Editing a minibinder against an Entamoeba CXXC-rich protein

The target is a CXXC-rich protein from Entamoeba, possibly just one domain of it: MVLVLFFIVTCFGIECPNNTFFDNGNCVVCSPYCVEGKCDIEKGCVECINHFQESNKLCESSCEENKYYDGDNCVDCSQHCINGYCDKLDGCTLCQRGYLAFNKVVVI

The starting binder is a helical miniprotein of 91 residues: SKELEEIIEEVLKELEKYIPPERLEEIRELFKTDPEKASNKVAWGLGQALIEQDEKPDIEEIKKIAEKTRKIHNSYRVRQNFNKLFKLLNQ

Predicted structure:
């Protein structure tokens, strides 16, 4: 006789609110740049807007490594910035060896 | 809170071998006013240490620092910046 478990279906530990997903024991807000309504409770964002692609349950830029998303297009990072370490808000956040970081406060 | 302050101090202590004292003090003060930016600077500072140092860091230690930092502030940008750090570590 096997009393196999109707109860397995109810073994989820956490329900997450709308526009959040389960990540490492917590509900977190779904990624920016996620298409509205495309946040899955287990997978996170399953469809990102143009210039972004799903990675590690988030939308990450799909711009070339030497570019960042400026709100419309992929645009070039400052020269001597490490690829992937520049963005609209902070500018260059990691410089090649031998170069100074361009201060993100430059934005003003 | 008291628990959050303890986590912040743990993170700063573990960063001492990677981040210069002056920069570390900037991060400490920033945790008081802008925890997201402070958390991003943790990820950026660890990345800069990787670029400038010849020794490979302890990957498990970096993961523990990231986990603690996410307890302080776990925004999209903080997660994104630590994902970039781990990508750099695995090269």
């Amino acid at each position: 006789m096997v009393l196999v478990l109707f109860f397995i279906v109810t073994c989820f530990g956490i329900e997450c609110p709308n526009n959040t997903f389960f990540d490492n024991g917590n509900c977190v807000v779904c990624s920016p740049y996620c298409v509205e309504g495309k946040c899955d409770i287990e997978k996170g964002c399953v469809e990102c807007i143009n210039h972004f692609q799903e990675s590690n349950k988030l939308c990450e830029s799909s711009c070339e490594e030497n570019k960042y998303y400026d709100g419309d297009n992929c645009v070039d990072c400052s020269q001597h910035c490490i690829n992937g370490y520049c963005d609209k808000l902070d500018g260059c956040t990691l410089c090649q060896r031998g170069y100074l970081a361009f201060n993100k406060v430059v934005v003003i | 809170s008291k628990e959050l302050e303890e986590i912040i101090e743990e993170v700063l202590k573990e960063l001492e071998k990677y981040i210069p004292p002056e920069r570390l003090e900037e991060i400490r003060e920033l945790f008081k006013t802008d925890p997201e930016k402070a958390s991003n600077k943790v990820a950026w500072g660890l990345g800069q240490a990787l670029i400038e140092q010849d020794e490979k860091p302890d990957i498990e230690e970096i993961k523990k620092i990231a986990e603690k930092t996410r307890k302080i502030h776990n925004s999209y940008r903080v997660r994104q910046n630590f994902n970039k750090l781990f990508k750099l570590l695995n090269q």

The target site spans strands carrying Phe21, Asp23, Leu58 and Glu60, and loops carrying Tyr85, Asp87, Asp90, Leu94 and Arg97. The binder meets it mainly with helix 3 (Trp44, Gln48, Ile51, Glu52), the following loop (Asp54) and helix 5 (Tyr76, Arg77, Lys84).

All structures and outcomes here are computed predictions, not measurements. Each step edits the parent sequence, meaning the best design so far, and is compared with it.

In step 1, the Asn83Tyr variant shows essentially unchanged predicted binding. On helix 5, the asparagine only grazes the target's Leu58, while the tyrosine rests against its Asn56. The added contact brings no clear gain, and the edit is dropped.

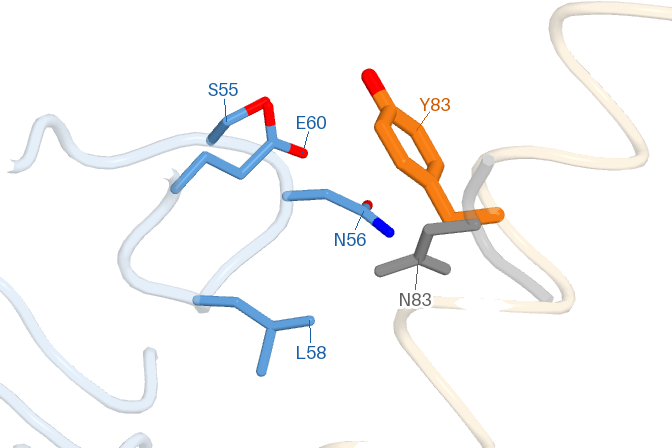
Asn83Tyr near target Asn56 and Leu58, with the old side chain gray, the new one orange and target residues blue. Throughout, dashed lines are the polar contacts of just the one model drawn; the text goes by what most predictions agree on, which may be fewer bonds.

Asn83Thr likely makes the binder neither tighter nor looser. Threonine has no lasting contact with the target, suggesting that the asparagine's brush with Leu58 is worth little. Asn83 stays.

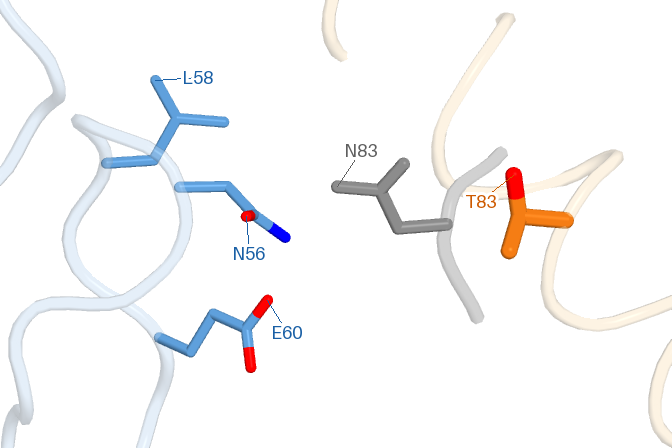
Asn83Thr beside target Asn56, Leu58 and Glu60.

According to the prediction, Tyr76Phe leaves the binder no better or worse at holding the target. Removing this helix 5 hydroxyl loses a hydrogen bond to the target's Cys59 backbone and contact with Ser31, but the ring still lies against Pro32 and Leu58. The hydroxyl seems dispensable, though the parent sequence keeps it.

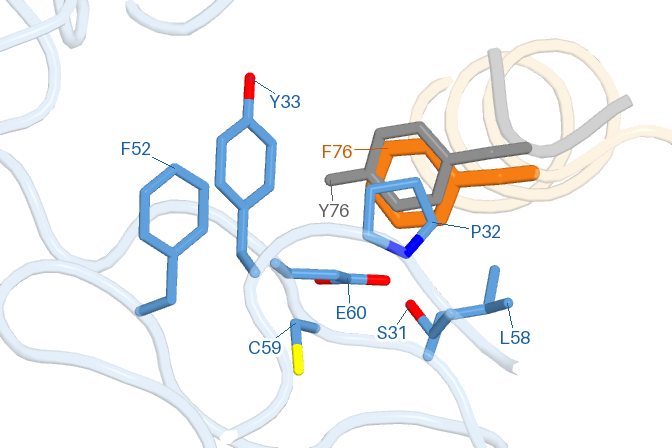
Tyr76Phe with target Ser31, Pro32, Leu58 and Cys59.

The Arg79Lys variant is predicted to be neither stronger nor weaker. Arginine, also on helix 5, skims the target's Val28 and Val29, and lysine finds no regular partner. Neither charged side chain makes much use of this nonpolar surface, and the edit is set aside.

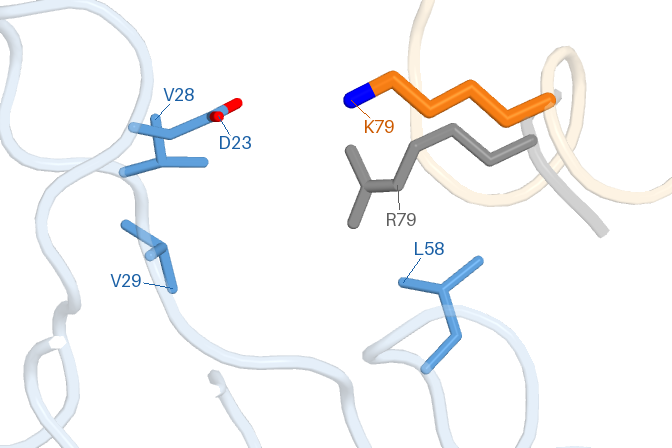
Arg79Lys near target Val28 and Val29.

Between the parent sequence and Glu52Leu + Leu85Met + Leu88Glu, the better predicted binder is the parent, by far. Glu52 had a backbone hydrogen bond with the target's Arg97, and both helix 5 leucines lightly touched its Tyr85. The variant cannot be placed reliably on the target, so no single edit can be blamed.

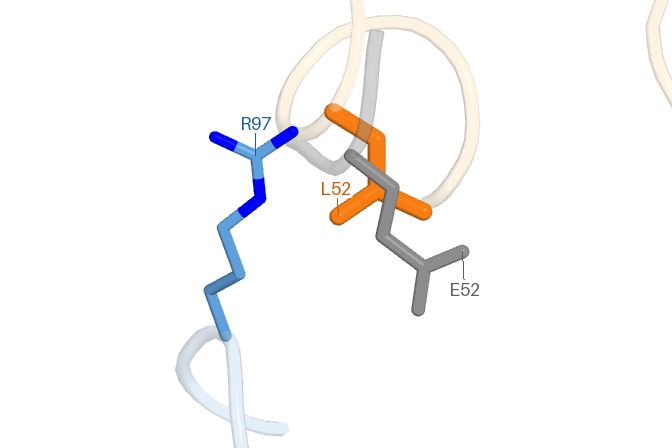
Glu52Leu by target Arg97, with the variant laid onto the earlier pose.

With Ile51Val, predicted binding is about the same. The smaller side chain keeps isoleucine's contacts with the target's Leu94 and Arg97 and adds Gln96. Either branched hydrophobic residue appears to serve, and Ile51 remains.

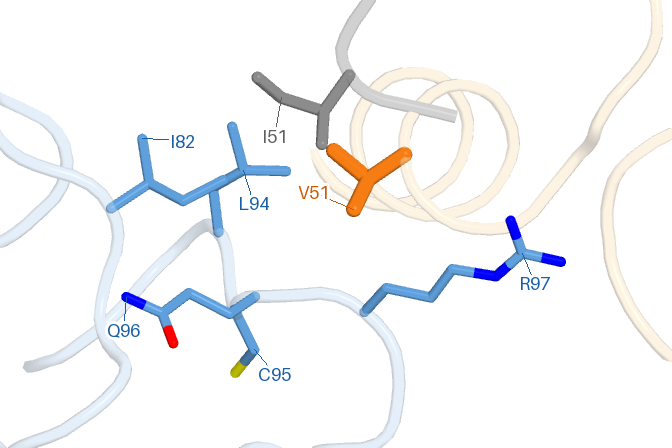
Ile51Val with target Leu94, Gln96 and Arg97.

The Gln53Asp + Arg77Asn + Arg79Tyr variant shows reduced predicted binding. Gln53, in the loop after helix 3, and Arg79 were marginal contacts, but Arg77 formed salt bridges with the target's Asp87 and Asp90. Losing that charge is a plausible cause, though the edits come together and the variant's placement is uncertain. It is discarded.

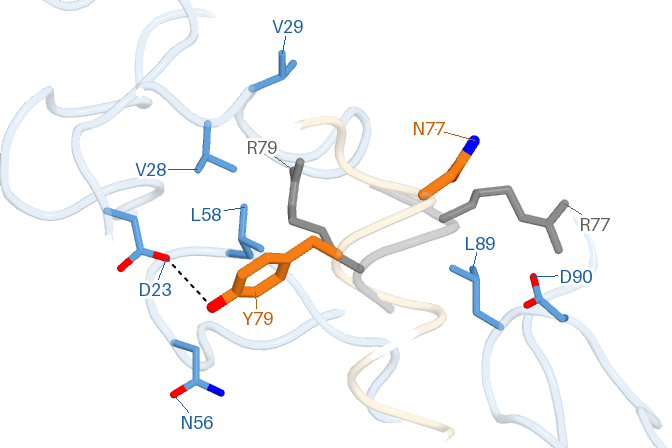
Arg77Asn and Arg79Tyr with target Val28, Val29, Leu89 and Asp90.

Arg79Trp likely leaves the binder about as tight as before. Where arginine hardly reached the target, tryptophan lies against Phe21, Val28 and Leu58. The contacts do not explain why this brings no gain, and Arg79 stays.

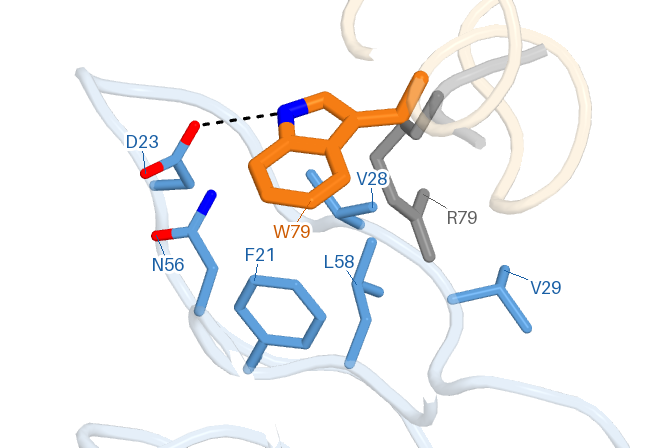
Arg79Trp with target Phe21, Val28 and Leu58.

In the prediction, Arg77Lys holds the target about equally well. Lysine keeps the salt bridges to the target's Asp87 and Asp90 while losing contact with Leu89, so the positive charge seems to be what counts. The arginine is retained.

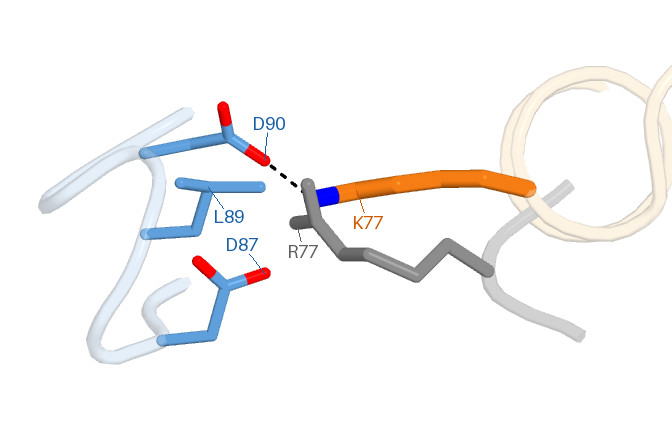
Arg77Lys with target Asp87, Leu89 and Asp90.

The Lys41Glu variant comes out neither stronger nor weaker in the model. Neither side chain at this helix 3 position steadily touches the target, which probably explains why reversing the charge matters so little. The parent sequence is unchanged.

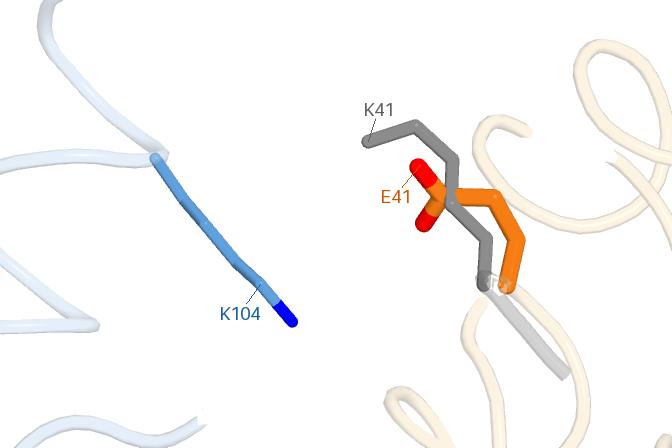
Lys41Glu near target Lys104.

Of the parent sequence and Trp44Tyr, the better predicted binder is the variant. Tyrosine keeps tryptophan's contacts with the target's Asp90 and Thr93 and adds a hydrogen bond to Asp90. The binder's Leu88 also gains contact with the target's Leu94. A ring tipped with a hydroxyl appears to suit this acidic spot, and the variant becomes the parent sequence.

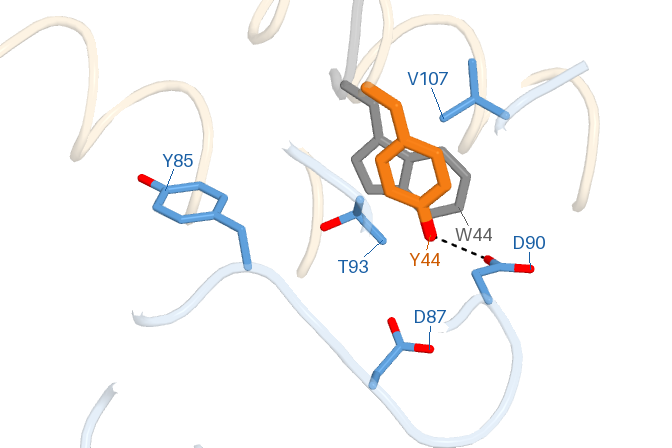
Trp44Tyr with target Asp90 and Thr93.

With Glu52Lys + Arg77Tyr + Gln80Asp, predicted binding suffers badly, and the edits are dropped. No dependable pose emerges, so any cause is a guess. The changes put a positive charge by the target's Arg97, remove the one bridging its Asp87 and Asp90, and add a negative charge near its Glu60, which Gln80 on helix 5 had grazed.

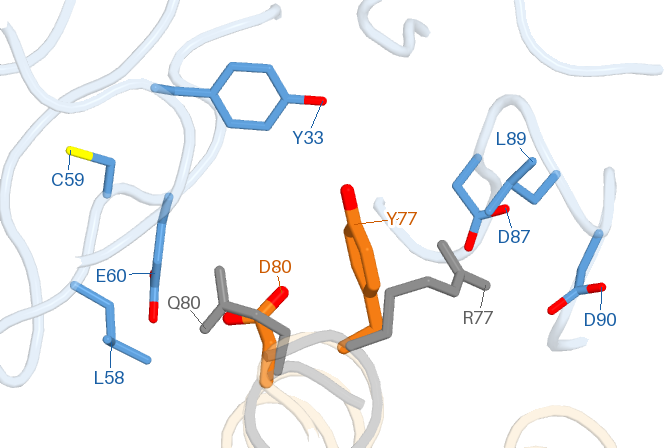
Arg77Tyr and Gln80Asp with target Glu60, Asp87 and Asp90, the variant laid onto the earlier pose.

The Gln48Arg variant shows greatly reduced predicted binding. Arginine keeps the contact with the target's Leu94 and the hydrogen bond to its Cys95 backbone, but loses glutamine's close fit against Cys95 and Leu100. The binder's Tyr44, Glu52 and Leu88 each lose contact too. A longer, charged side chain near the target's Arg97 may unsettle this whole region. Gln48 stays.

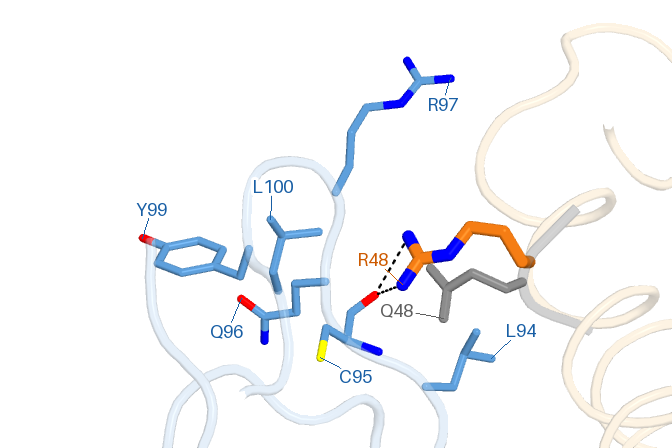
Gln48Arg with target Leu94, Cys95, Arg97 and Leu100.

Arg79Leu likely makes a tighter binder. Arginine only brushed the target's Leu58 in this parent, whereas leucine settles against both Leu58 and Phe21. The binder's Tyr76 gives up its Leu58 contact and its hydrogen bond to Cys59 along the way. Since tryptophan reached the same patch without benefit, a compact hydrophobic shape may matter more than size. The edit joins the parent sequence.

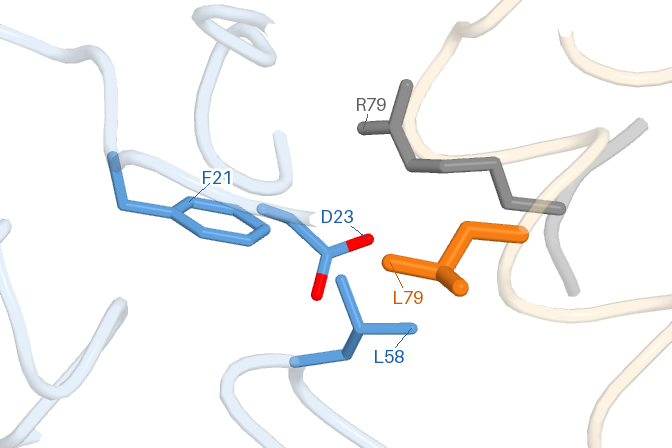
Arg79Leu with target Phe21, Asp23 and Leu58.

According to the prediction, Glu52Tyr + Asp54Ala + Leu79Ser makes the binder far worse at holding the target. Tyrosine keeps the backbone hydrogen bond with the target's Arg97 and reaches Leu100, but alanine loses the salt bridge to Arg97, and serine leaves Phe21 and Leu58. The binder shifts, and its Arg70, on helix 4, loses a salt bridge to the target's Asp23. Any of these losses could contribute, and none of the edits is kept.

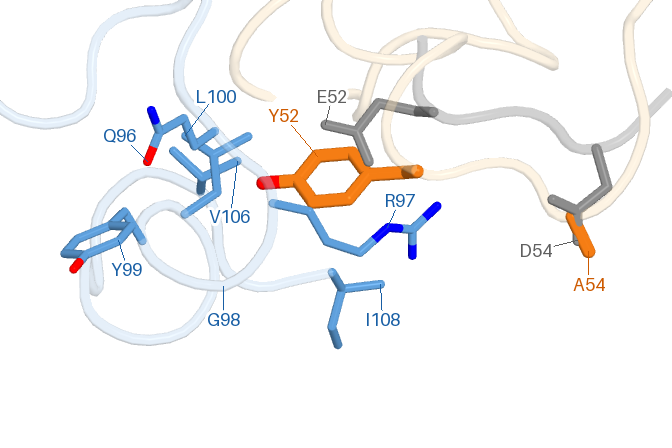
Edits Glu52Tyr and Asp54Ala with target Arg97 and Leu100.

The Arg23Met + Gly47Phe + Lys84Val variant is much the weaker binder in the model and is discarded. Arg23 on helix 2 and Gly47 on helix 3 lay just within reach of the target's Leu100 and Leu94, respectively. Lys84 hydrogen bonded to the target's Gly84 and Tyr85. Phenylalanine may crowd the interface, and valine lacks lysine's reach, but without a trustworthy pose both ideas are speculative.

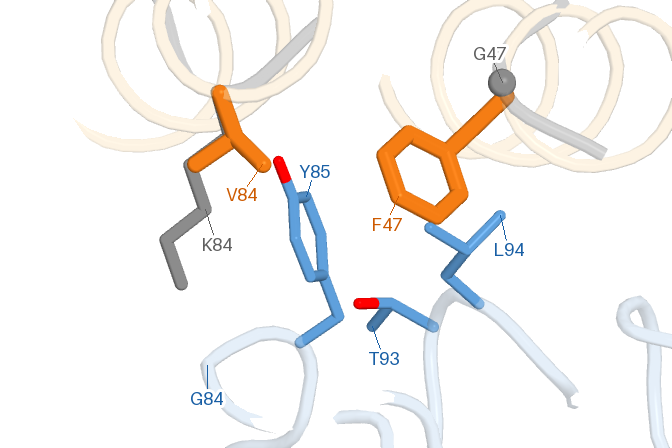
Lys84Val and Gly47Phe with target Gly84, Tyr85 and Leu94, the variant laid onto the earlier pose.

Between the parent sequence and Gln53Ala + Asn74Ser + Gln80Leu, the prediction favors the variant. Ala53 faintly touches the target's Arg97, where glutamine had no steady contact. Ser74, in the loop before helix 5, turns a glancing contact with the target's Asn26 into a firmer one. Leu80 keeps glutamine's contact with the target's Leu58 and trades a hydrogen bond to the Cys59 backbone for contact with Glu60. The binder's Leu79 also reaches Asp23. The fit seems closer, though no edit can take sole credit, and all three are carried forward.

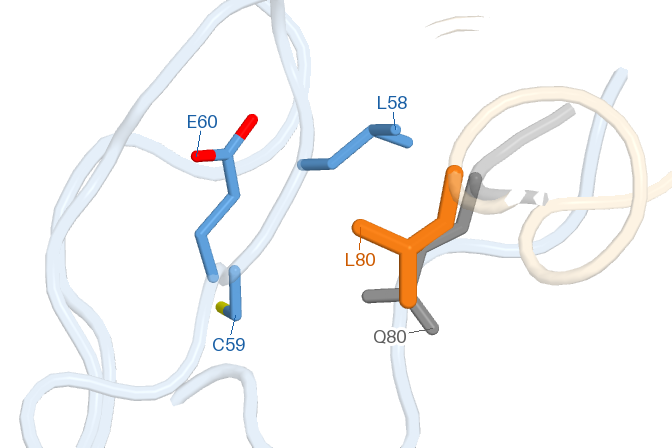
Gln80Leu with target Leu58, Cys59 and Glu60.

When Asn83Tyr is tried on this new parent sequence, predicted binding suffers severely. Asparagine grazed the target's Asn56 and Leu58, but tyrosine finds no stable partner. The binder shifts, and its Arg70, Ser74 and Tyr76 lose contact with the target's Asp23, Asn26 and Ser31. The same edit was harmless in step 1, so its effect apparently depends on the surrounding residues. Asn83 stays.

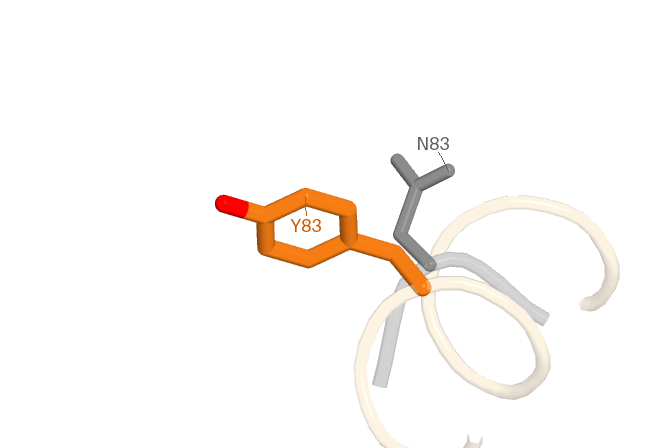
Asn83Tyr with the old binder laid onto the new pose and no target residue close enough to draw.

The Ala43Leu + Asp54His + Asn83Tyr variant shows far poorer predicted binding and is dropped. Ala43, on helix 3, had no regular target contact, while Asp54 paired with the target's Arg97. The variant has no reliable pose, and since Asn83Tyr alone causes a large drop in this parent, the other edits cannot be judged.

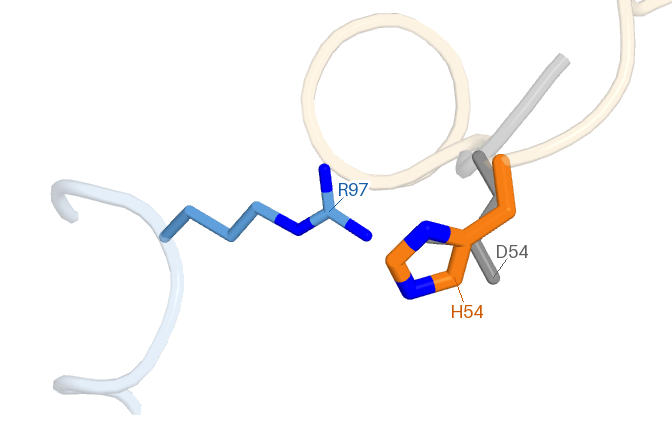
Asp54His by target Arg97, with the variant laid onto the earlier pose.

The best design carries Trp44Tyr + Gln53Ala + Asn74Ser + Arg79Leu + Gln80Leu. It has a confidently modelled interface and is predicted to bind far better than the start: SKELEEIIEEVLKELEKYIPPERLEEIRELFKTDPEKASNKVAYGLGQALIEADEKPDIEEIKKIAEKTRKIHSSYRVLLNFNKLFKLLNQ

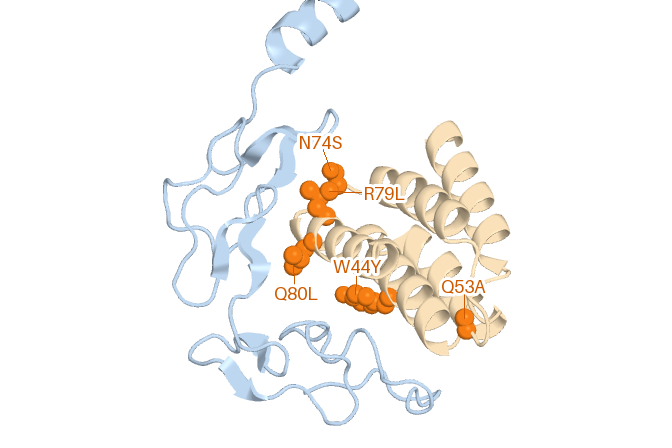
The final complex, with the target pale blue, the binder pale orange and the side chains that differ from the start as orange spheres.

Against the target's loops, the predictions favor tyrosine at binder position 44 to hydrogen bond with Asp90, glutamine at 48 against Cys95 and Leu100, isoleucine or valine at 51 against Leu94, and arginine or lysine at 77 for Asp87 and Asp90. An aromatic ring at 76 covers the target's Pro32. On the strands, they favor leucine at 79 against Phe21 and Leu58, with Leu80 and Ser74 supported only together with Ala53.

The modelled interface also pairs the binder's Glu52 and Asp54 with Arg97, Arg70 with Asp23, Lys87 with Glu60, and Lys84 with Gly84 and Tyr85, although no single edit tests these. The predictions argue against arginine at 48 and, in the final sequence, tyrosine at 83. More tentatively, they warn against bulk at 47 and against removing the charges at 52, 54, 77 and 84, since every combination that did so fared worse.